A nanobody against an Acetobacteraceae DUF937 domain-containing protein

The target was a DUF937 domain-containing protein from Acetobacteraceae, possibly just one domain of it.

Target sequence: MTESNFFTRAGDFLTGATGDHSGLITVLNEILGPITRKDQPTRLEARSKTPEVFDTVSQWQQQDKPPATTESMIRTLFSDAEIRRFSDETGLSAPAAMEILKVIVPLCARDRKRRQLRVPDEAT

Starting nanobody, numbered sequentially rather than by an antibody scheme: EVQLVESGGGLVQAGGSLRLFCAASGFFYHVLFSAWLRQAPGKRREWVALILSRGRTFYADSVKDRFTISRDNAKNTVSLQMNSLKPEDTAIYFCARLNRFLEFLWGQGTQVTVSS

Nobody measured binding here; every structure and outcome came from computational prediction.

1. The opening round tested p.Phe58His in the binder's CDR2, where the phenyl ring rested against Pro95, Ala96 and Glu99 on a target helix. With histidine, the binder was predicted to grip the target less well. The variant could not be placed reliably, so its contacts were unknown. The smaller, more polar ring was probably a poorer cover for the nonpolar surface of proline and alanine. The starting design remained the baseline.

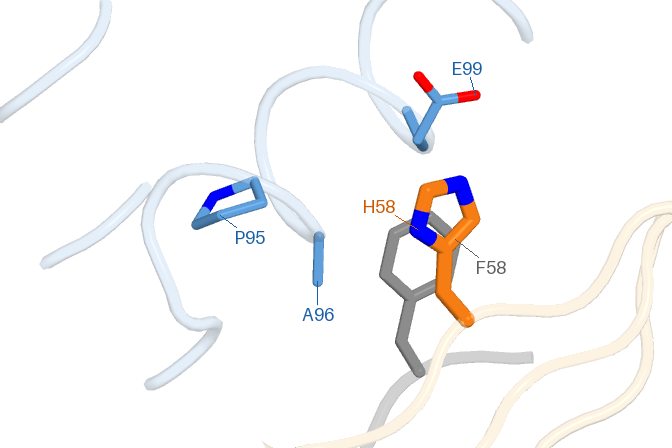
Close-up of p.Phe58His, with the old side chain in gray, the new one in orange and target residues Pro95, Ala96 and Glu99 in blue. Only one of the repeated predictions is pictured each time, with dashes for its possible hydrogen bonds; only those that persist from model to model count as bonds in the text.

2. Next came p.Leu50Phe + p.Phe104His. The binder's Leu50, in CDR2, lay against target Ile100, while its Phe104, in CDR3, met Ser22 in a target loop. The pair was expected to make the binder less potent than the baseline and was dropped. No dependable binding mode emerged. Crowding at position 50 or lost nonpolar surface at 104 could have been responsible, but the two could not be separated.

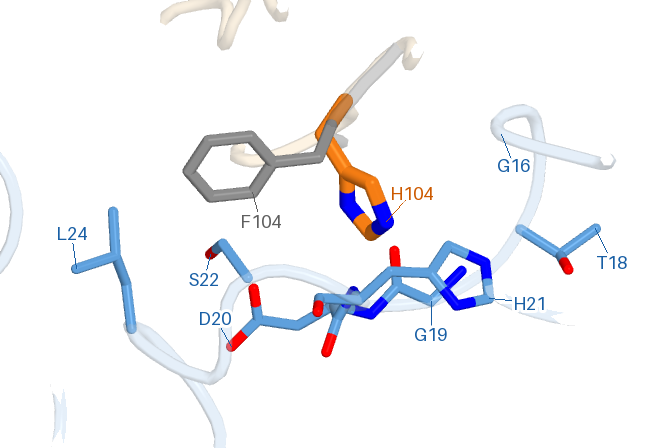
The p.Phe104His mutation, overlaid on the earlier design's pose, near target Asp20, His21, Ser22 and Leu24.

3. The mutation p.Leu52Ile altered a CDR2 residue that only grazed target Glu99 and Ile100. In the prediction it disfavored binding, and leucine stayed. The binder's placement became uncertain, which such slight contacts did little to explain. Isoleucine branches closer to the backbone than leucine does, so it may have disturbed the loop's own shape.

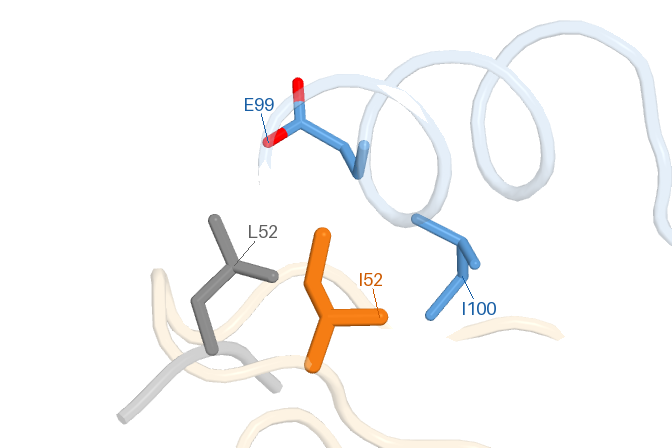
Position 52 of the binder in p.Leu52Ile, beside target Glu99 and Ile100.

4. In CDR3, p.Phe101Ala removed a ring that brushed target Arg110 and Asp111. The substitution was roughly neutral for predicted affinity, and the baseline was unchanged. The binder shifted, leaving alanine in faint contact with Asp111 alone. Since a whole aromatic ring could go at little apparent cost, this position probably contributed little to the interface.

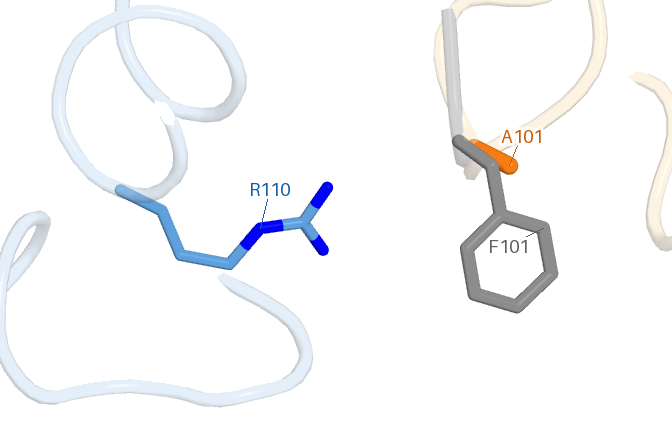
The p.Phe101Ala mutation, shown with target Arg110.

5. This round combined p.Leu52Gly + p.Phe104Leu, replacing the binder's light touch on target Glu99 and Ile100 and its ring against target Ser22. The computed verdict for binding was impairment, and neither mutation was kept. There was no trustworthy complex to inspect. Glycine may have loosened CDR2, and leucine lacks phenylalanine's flat face, but either change alone might have accounted for the loss.

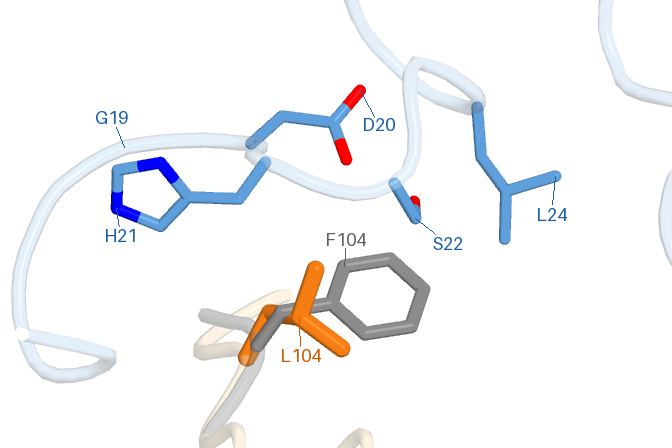
The p.Phe104Leu mutation, superimposed on the earlier pose, with target Gly19, Asp20, His21, Ser22 and Leu24.

6. Moving to CDR1, p.Leu32Phe replaced a leucine that sat against Val103 on a target helix. The resulting binder was modelled as holding the target more weakly and was set aside. Its position on the target was poorly defined. Both side chains are hydrophobic, so size and shape were the likelier problem: a rigid ring may not have fitted against the helix.

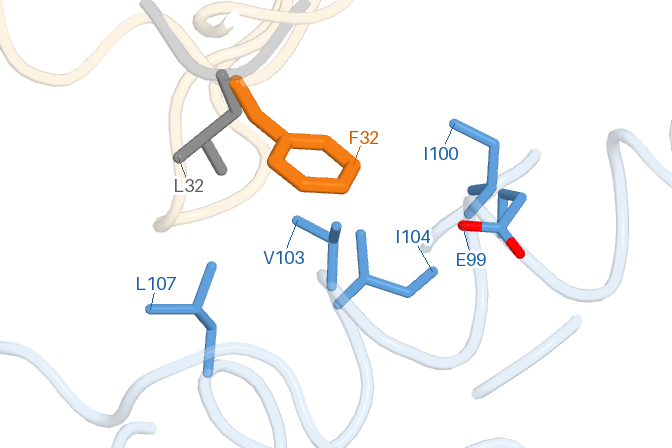
The p.Leu32Phe variant laid onto the earlier pose, near target Ile100, Val103 and Leu107.

7. The mutation p.Leu102Val shortened a CDR3 side chain nestled among target Ile25, Leu107 and Cys108. It was predicted to leave the binder less potent than the baseline, so Leu102 was retained. No convincing arrangement of the two proteins was found. Valine is one carbon shorter and probably could not reach far enough into this hydrophobic cluster.

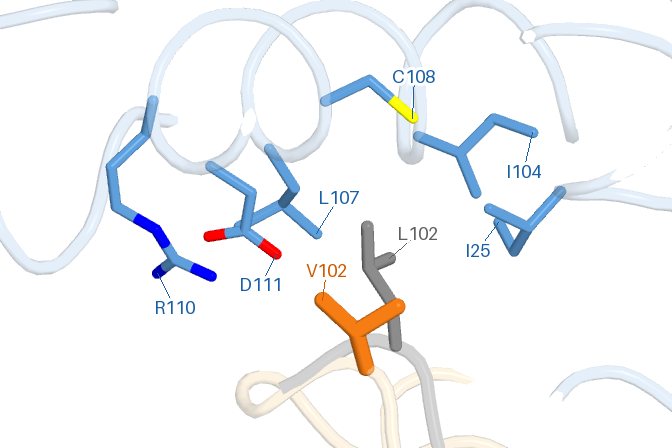
The p.Leu102Val variant overlaid on the earlier pose, among target Ile25, Ile104, Leu107 and Cys108.

8. Position 58 came up again with p.Phe58Arg, replacing the ring that covered target Pro95, Ala96 and Glu99. This change in the binding region was computed to work against binding and was discarded. The variant had no reliable placement. Arginine could in principle have paired with Glu99, but the result, like that for histidine, suggested that nonpolar coverage mattered more at this spot.

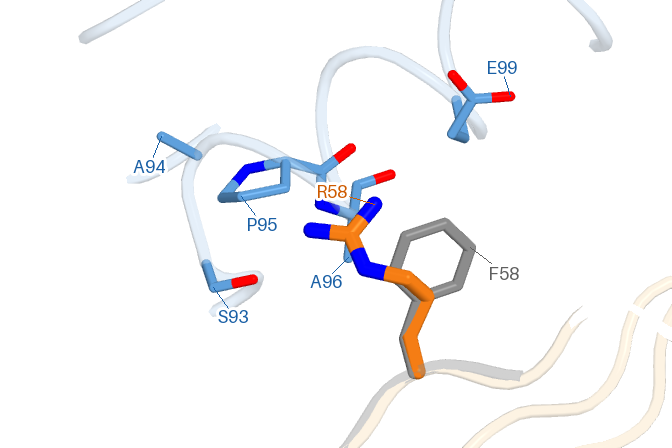
The p.Phe58Arg variant placed on the earlier pose, with target Pro95, Ala96 and Glu99.

9. The pair p.Leu32Ile + p.Phe58Leu changed the binder's contact with target Val103 and its contact with target Pro95, Ala96 and Glu99. Together the substitutions reduced predicted affinity, and the starting design stayed as the baseline. The modelled complex was too uncertain to interpret. Loss of the phenyl ring would fit the earlier results at position 58, although a contribution from isoleucine could not be excluded.

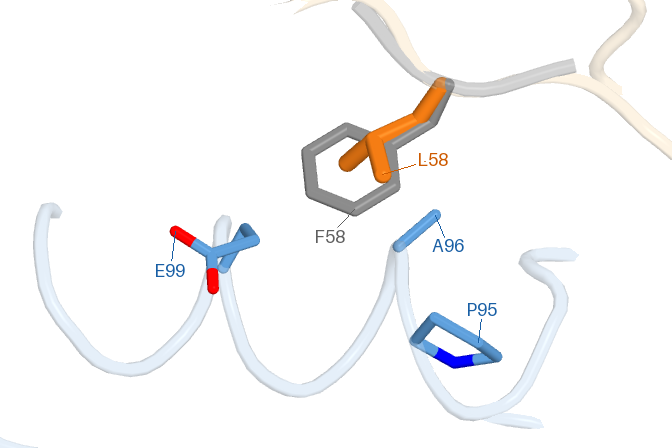
The p.Phe58Leu mutation beside target Pro95, Ala96 and Glu99.

10. In CDR2, p.Arg56Lys exchanged one basic residue for another. The arginine had both leaned on target Glu99 and formed a salt bridge with it. The predicted verdict was improvement, and this variant became the baseline. The binder repositioned, and lysine kept the salt bridge without the accompanying packing. Its slimmer tip may have allowed a better overall fit while preserving the charge pair, though the contacts alone did not explain the gain.

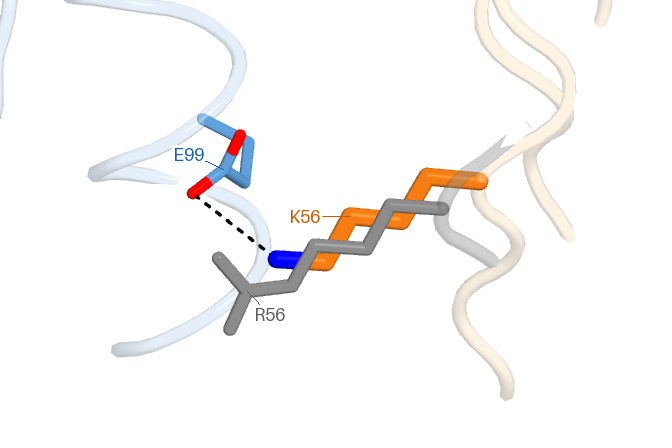
The p.Arg56Lys mutation and target Glu99.

11. At the same position, p.Lys56Tyr replaced the lysine that paired with target Glu99. With tyrosine, the binder was predicted to grip the target far worse, so lysine was kept. The complex lost any well-defined arrangement. Tyrosine can donate a hydrogen bond but carries no positive charge. Since both arginine and lysine had made the salt bridge, its removal was the likely cause, perhaps compounded by the ring's bulk.

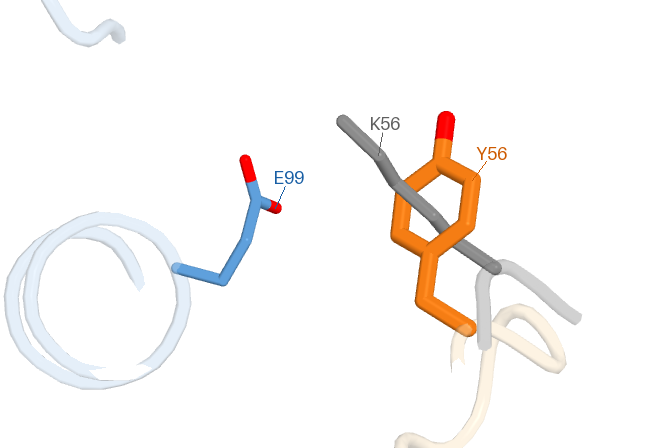
The p.Lys56Tyr mutation, drawn with target Glu99.

12. The mutation p.His30Asp changed a CDR1 histidine that made only glancing contact with Lys65 in a target loop. It was expected to make the binder more potent and joined Lys56 in the new baseline. Aspartate formed a salt bridge with Lys65. The binder also moved, bringing its Leu52 against target Glu99 and its framework Phe94 against target Phe13. Turning a marginal contact into a complementary charge pair probably drove the gain, possibly helped by the added packing.

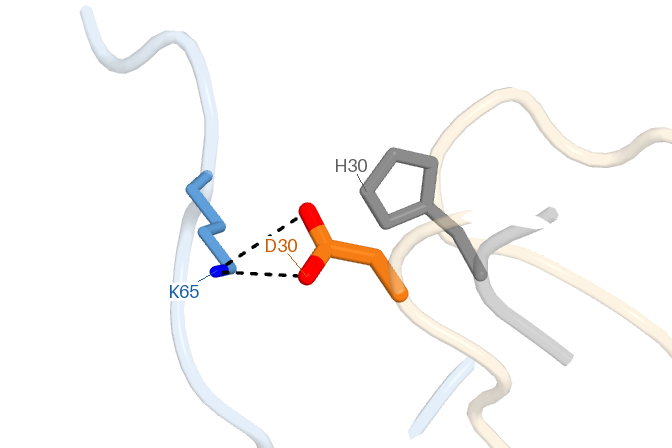
The p.His30Asp mutation next to target Lys65.

13. Also in CDR1, p.Phe33Tyr added a hydroxyl to a ring that lay against target Leu24 and Ile100. The prediction had it strongly disfavoring binding, and it was not carried forward. The binder could no longer be docked with confidence. Those aliphatic side chains offer no hydrogen-bond partner, so the hydroxyl probably met either crowding or the cost of being buried unpaired.

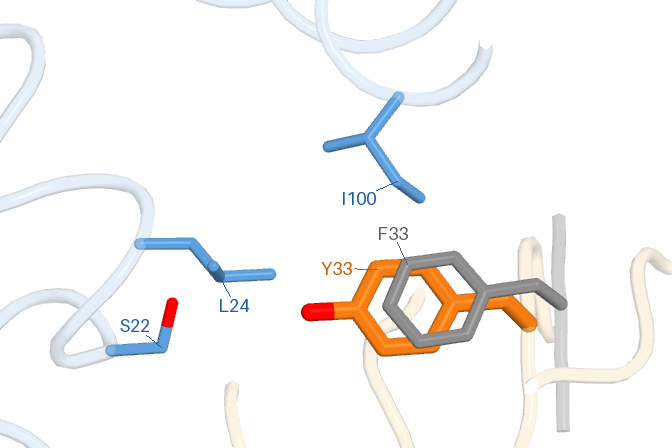
The p.Phe33Tyr mutation with target Ser22, Leu24 and Ile100.

14. Next, p.Phe33His put an imidazole in place of the same phenyl ring between target Leu24 and Ile100. The substitution sharply reduced predicted affinity, and the baseline stood. Again the binding mode was unresolved. Histidine is smaller than phenylalanine, so excess bulk was an unlikely explanation. As with tyrosine, polar atoms seemed poorly suited to this hydrophobic patch.

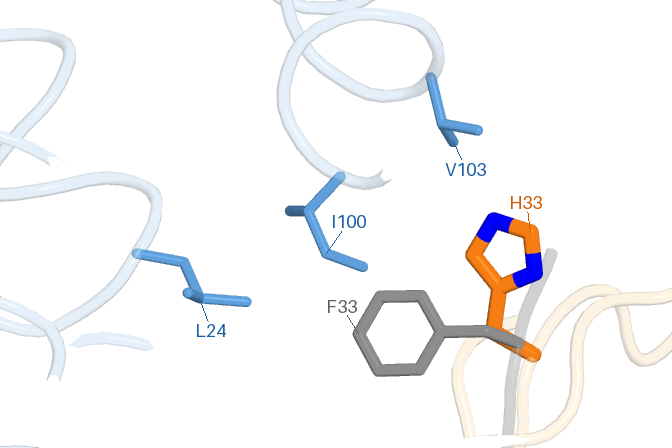
The p.Phe33His variant superimposed on the earlier pose, near target Leu24, Ile100 and Val103.

15. With p.Phe33Leu, the residue spanning target Leu24 and Ile100 became aliphatic. The computed verdict was severe impairment, and phenylalanine stayed. This variant could be placed, though in a shifted position: leucine still met Ile100 but no longer Leu24. The contacts of binder Leu52 with target Glu99 and binder Phe94 with target Phe13 also disappeared. Hydrophobicity alone was evidently insufficient, and the site appeared to need a nonpolar ring broad enough to reach both partners.

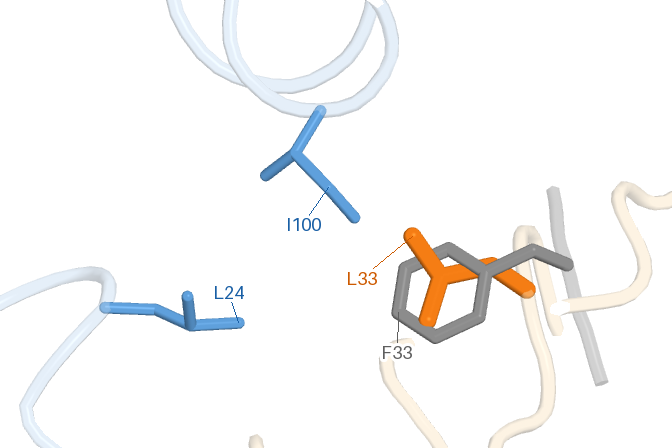
The p.Phe33Leu mutation alongside target Leu24 and Ile100.

16. The mutation p.Leu32Phe was then tested on the baseline carrying Asp30 and Lys56, where the binder's leucine still rested on target Val103. This binder was modelled as gripping the target much more weakly and was rejected. As in round 6, no credible placement emerged. The improvements elsewhere had apparently not made room for a ring here.

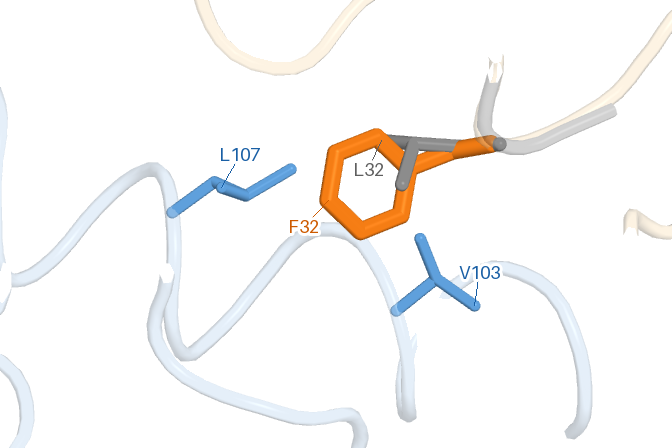
The p.Leu32Phe mutation with target Val103 and Leu107.

17. The mutation p.Leu102Val was also revisited. In the current baseline, the binder's Leu102 contacted target Ile104 as well as Ile25, Leu107 and Cys108. Valine was predicted to make the binder far less potent, and leucine remained. The complex was again ill-defined. Seeing a loss in both backgrounds strengthened the inference that this cluster needed leucine's reach.

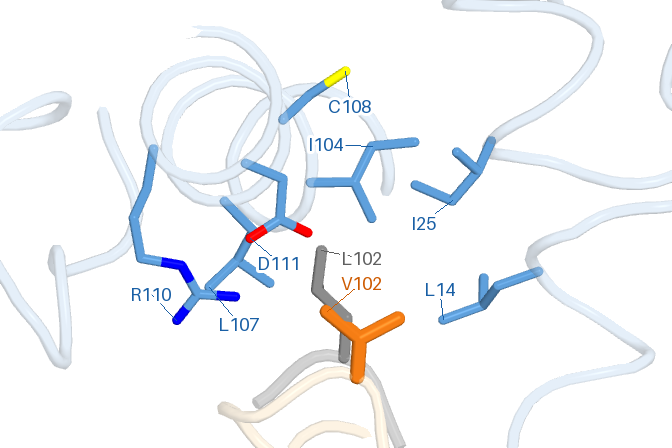
The p.Leu102Val mutation among target Ile25, Ile104, Leu107 and Cys108.

18. This round paired p.Leu32Val + p.Thr57Ile. The binder's Leu32 lay against target Val103, whereas its Thr57, in CDR2, had no consistent target contact. In the prediction the pair favored binding, and it became the baseline. Valine kept the Val103 contact, and isoleucine made no steady contact either. As the binder shifted, its Lys56 gained packing against target Glu99 and its Phe104 reached target Asp20. It gave up the contacts of Leu52 with target Glu99 and Phe94 with target Phe13, along with Arg100's hydrogen bond to the backbone of target Asp64. A smaller residue at 32 may have eased the fit, consistent with phenylalanine's results there, or Ile57 may have influenced CDR2's shape. Neither was tested alone, so the credit belonged to the pair.

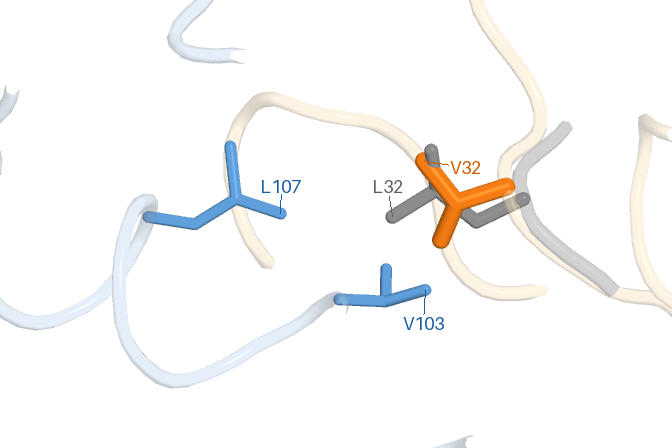
The p.Leu32Val mutation beside target Val103 and Leu107.

The best design overall came from round 18 and carried p.His30Asp + p.Leu32Val + p.Arg56Lys + p.Thr57Ile. Its predicted binding was far better than that of the starting nanobody, and its interface was modelled with confidence.

Final sequence: EVQLVESGGGLVQAGGSLRLFCAASGFFYDVVFSAWLRQAPGKRREWVALILSRGKIFYADSVKDRFTISRDNAKNTVSLQMNSLKPEDTAIYFCARLNRFLEFLWGQGTQVTVSS

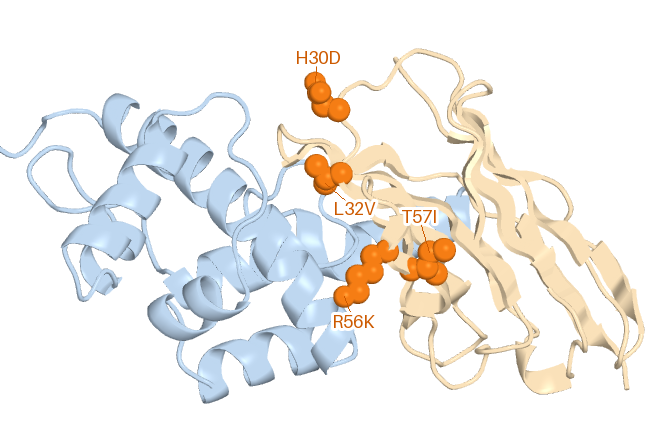
The whole final complex, with the target in pale blue, the binder in pale orange and the side chains that differ from the start as orange spheres.

For this target, the predictions favored closely fitted hydrophobic contacts supported by complementary charges. The clearest nonpolar preferences were for binder Phe33 across target Leu24 and Ile100, binder Phe58 over target Pro95, Ala96 and Glu99, and binder Leu102 against target Ile25, Leu107 and Cys108. Position 32, facing target Val103, suited a modest aliphatic residue, with valine present in the best design. The favored charges were an acid at binder position 30 for target Lys65 and a base at 56, preferably lysine, for target Glu99.

Other contacts in the final model were less directly tested. Binder Leu50 met target Ile100, and binder Phe104 covered target Asp20, Ser22 and Leu24, but both were mutated only in pairs. The binder's Arg100 and its framework Arg44, Trp47 and Trp106 also took part and were never varied. Position 101 tolerated alanine.

The predictions argued against polar rings or leucine at 33, histidine or arginine at 58, phenylalanine at 32, isoleucine at 52, tyrosine at 56 and valine at 102. They favored preserving the shape of the hydrophobic anchors while tuning the charged residues that face the target's Lys65 and Glu99.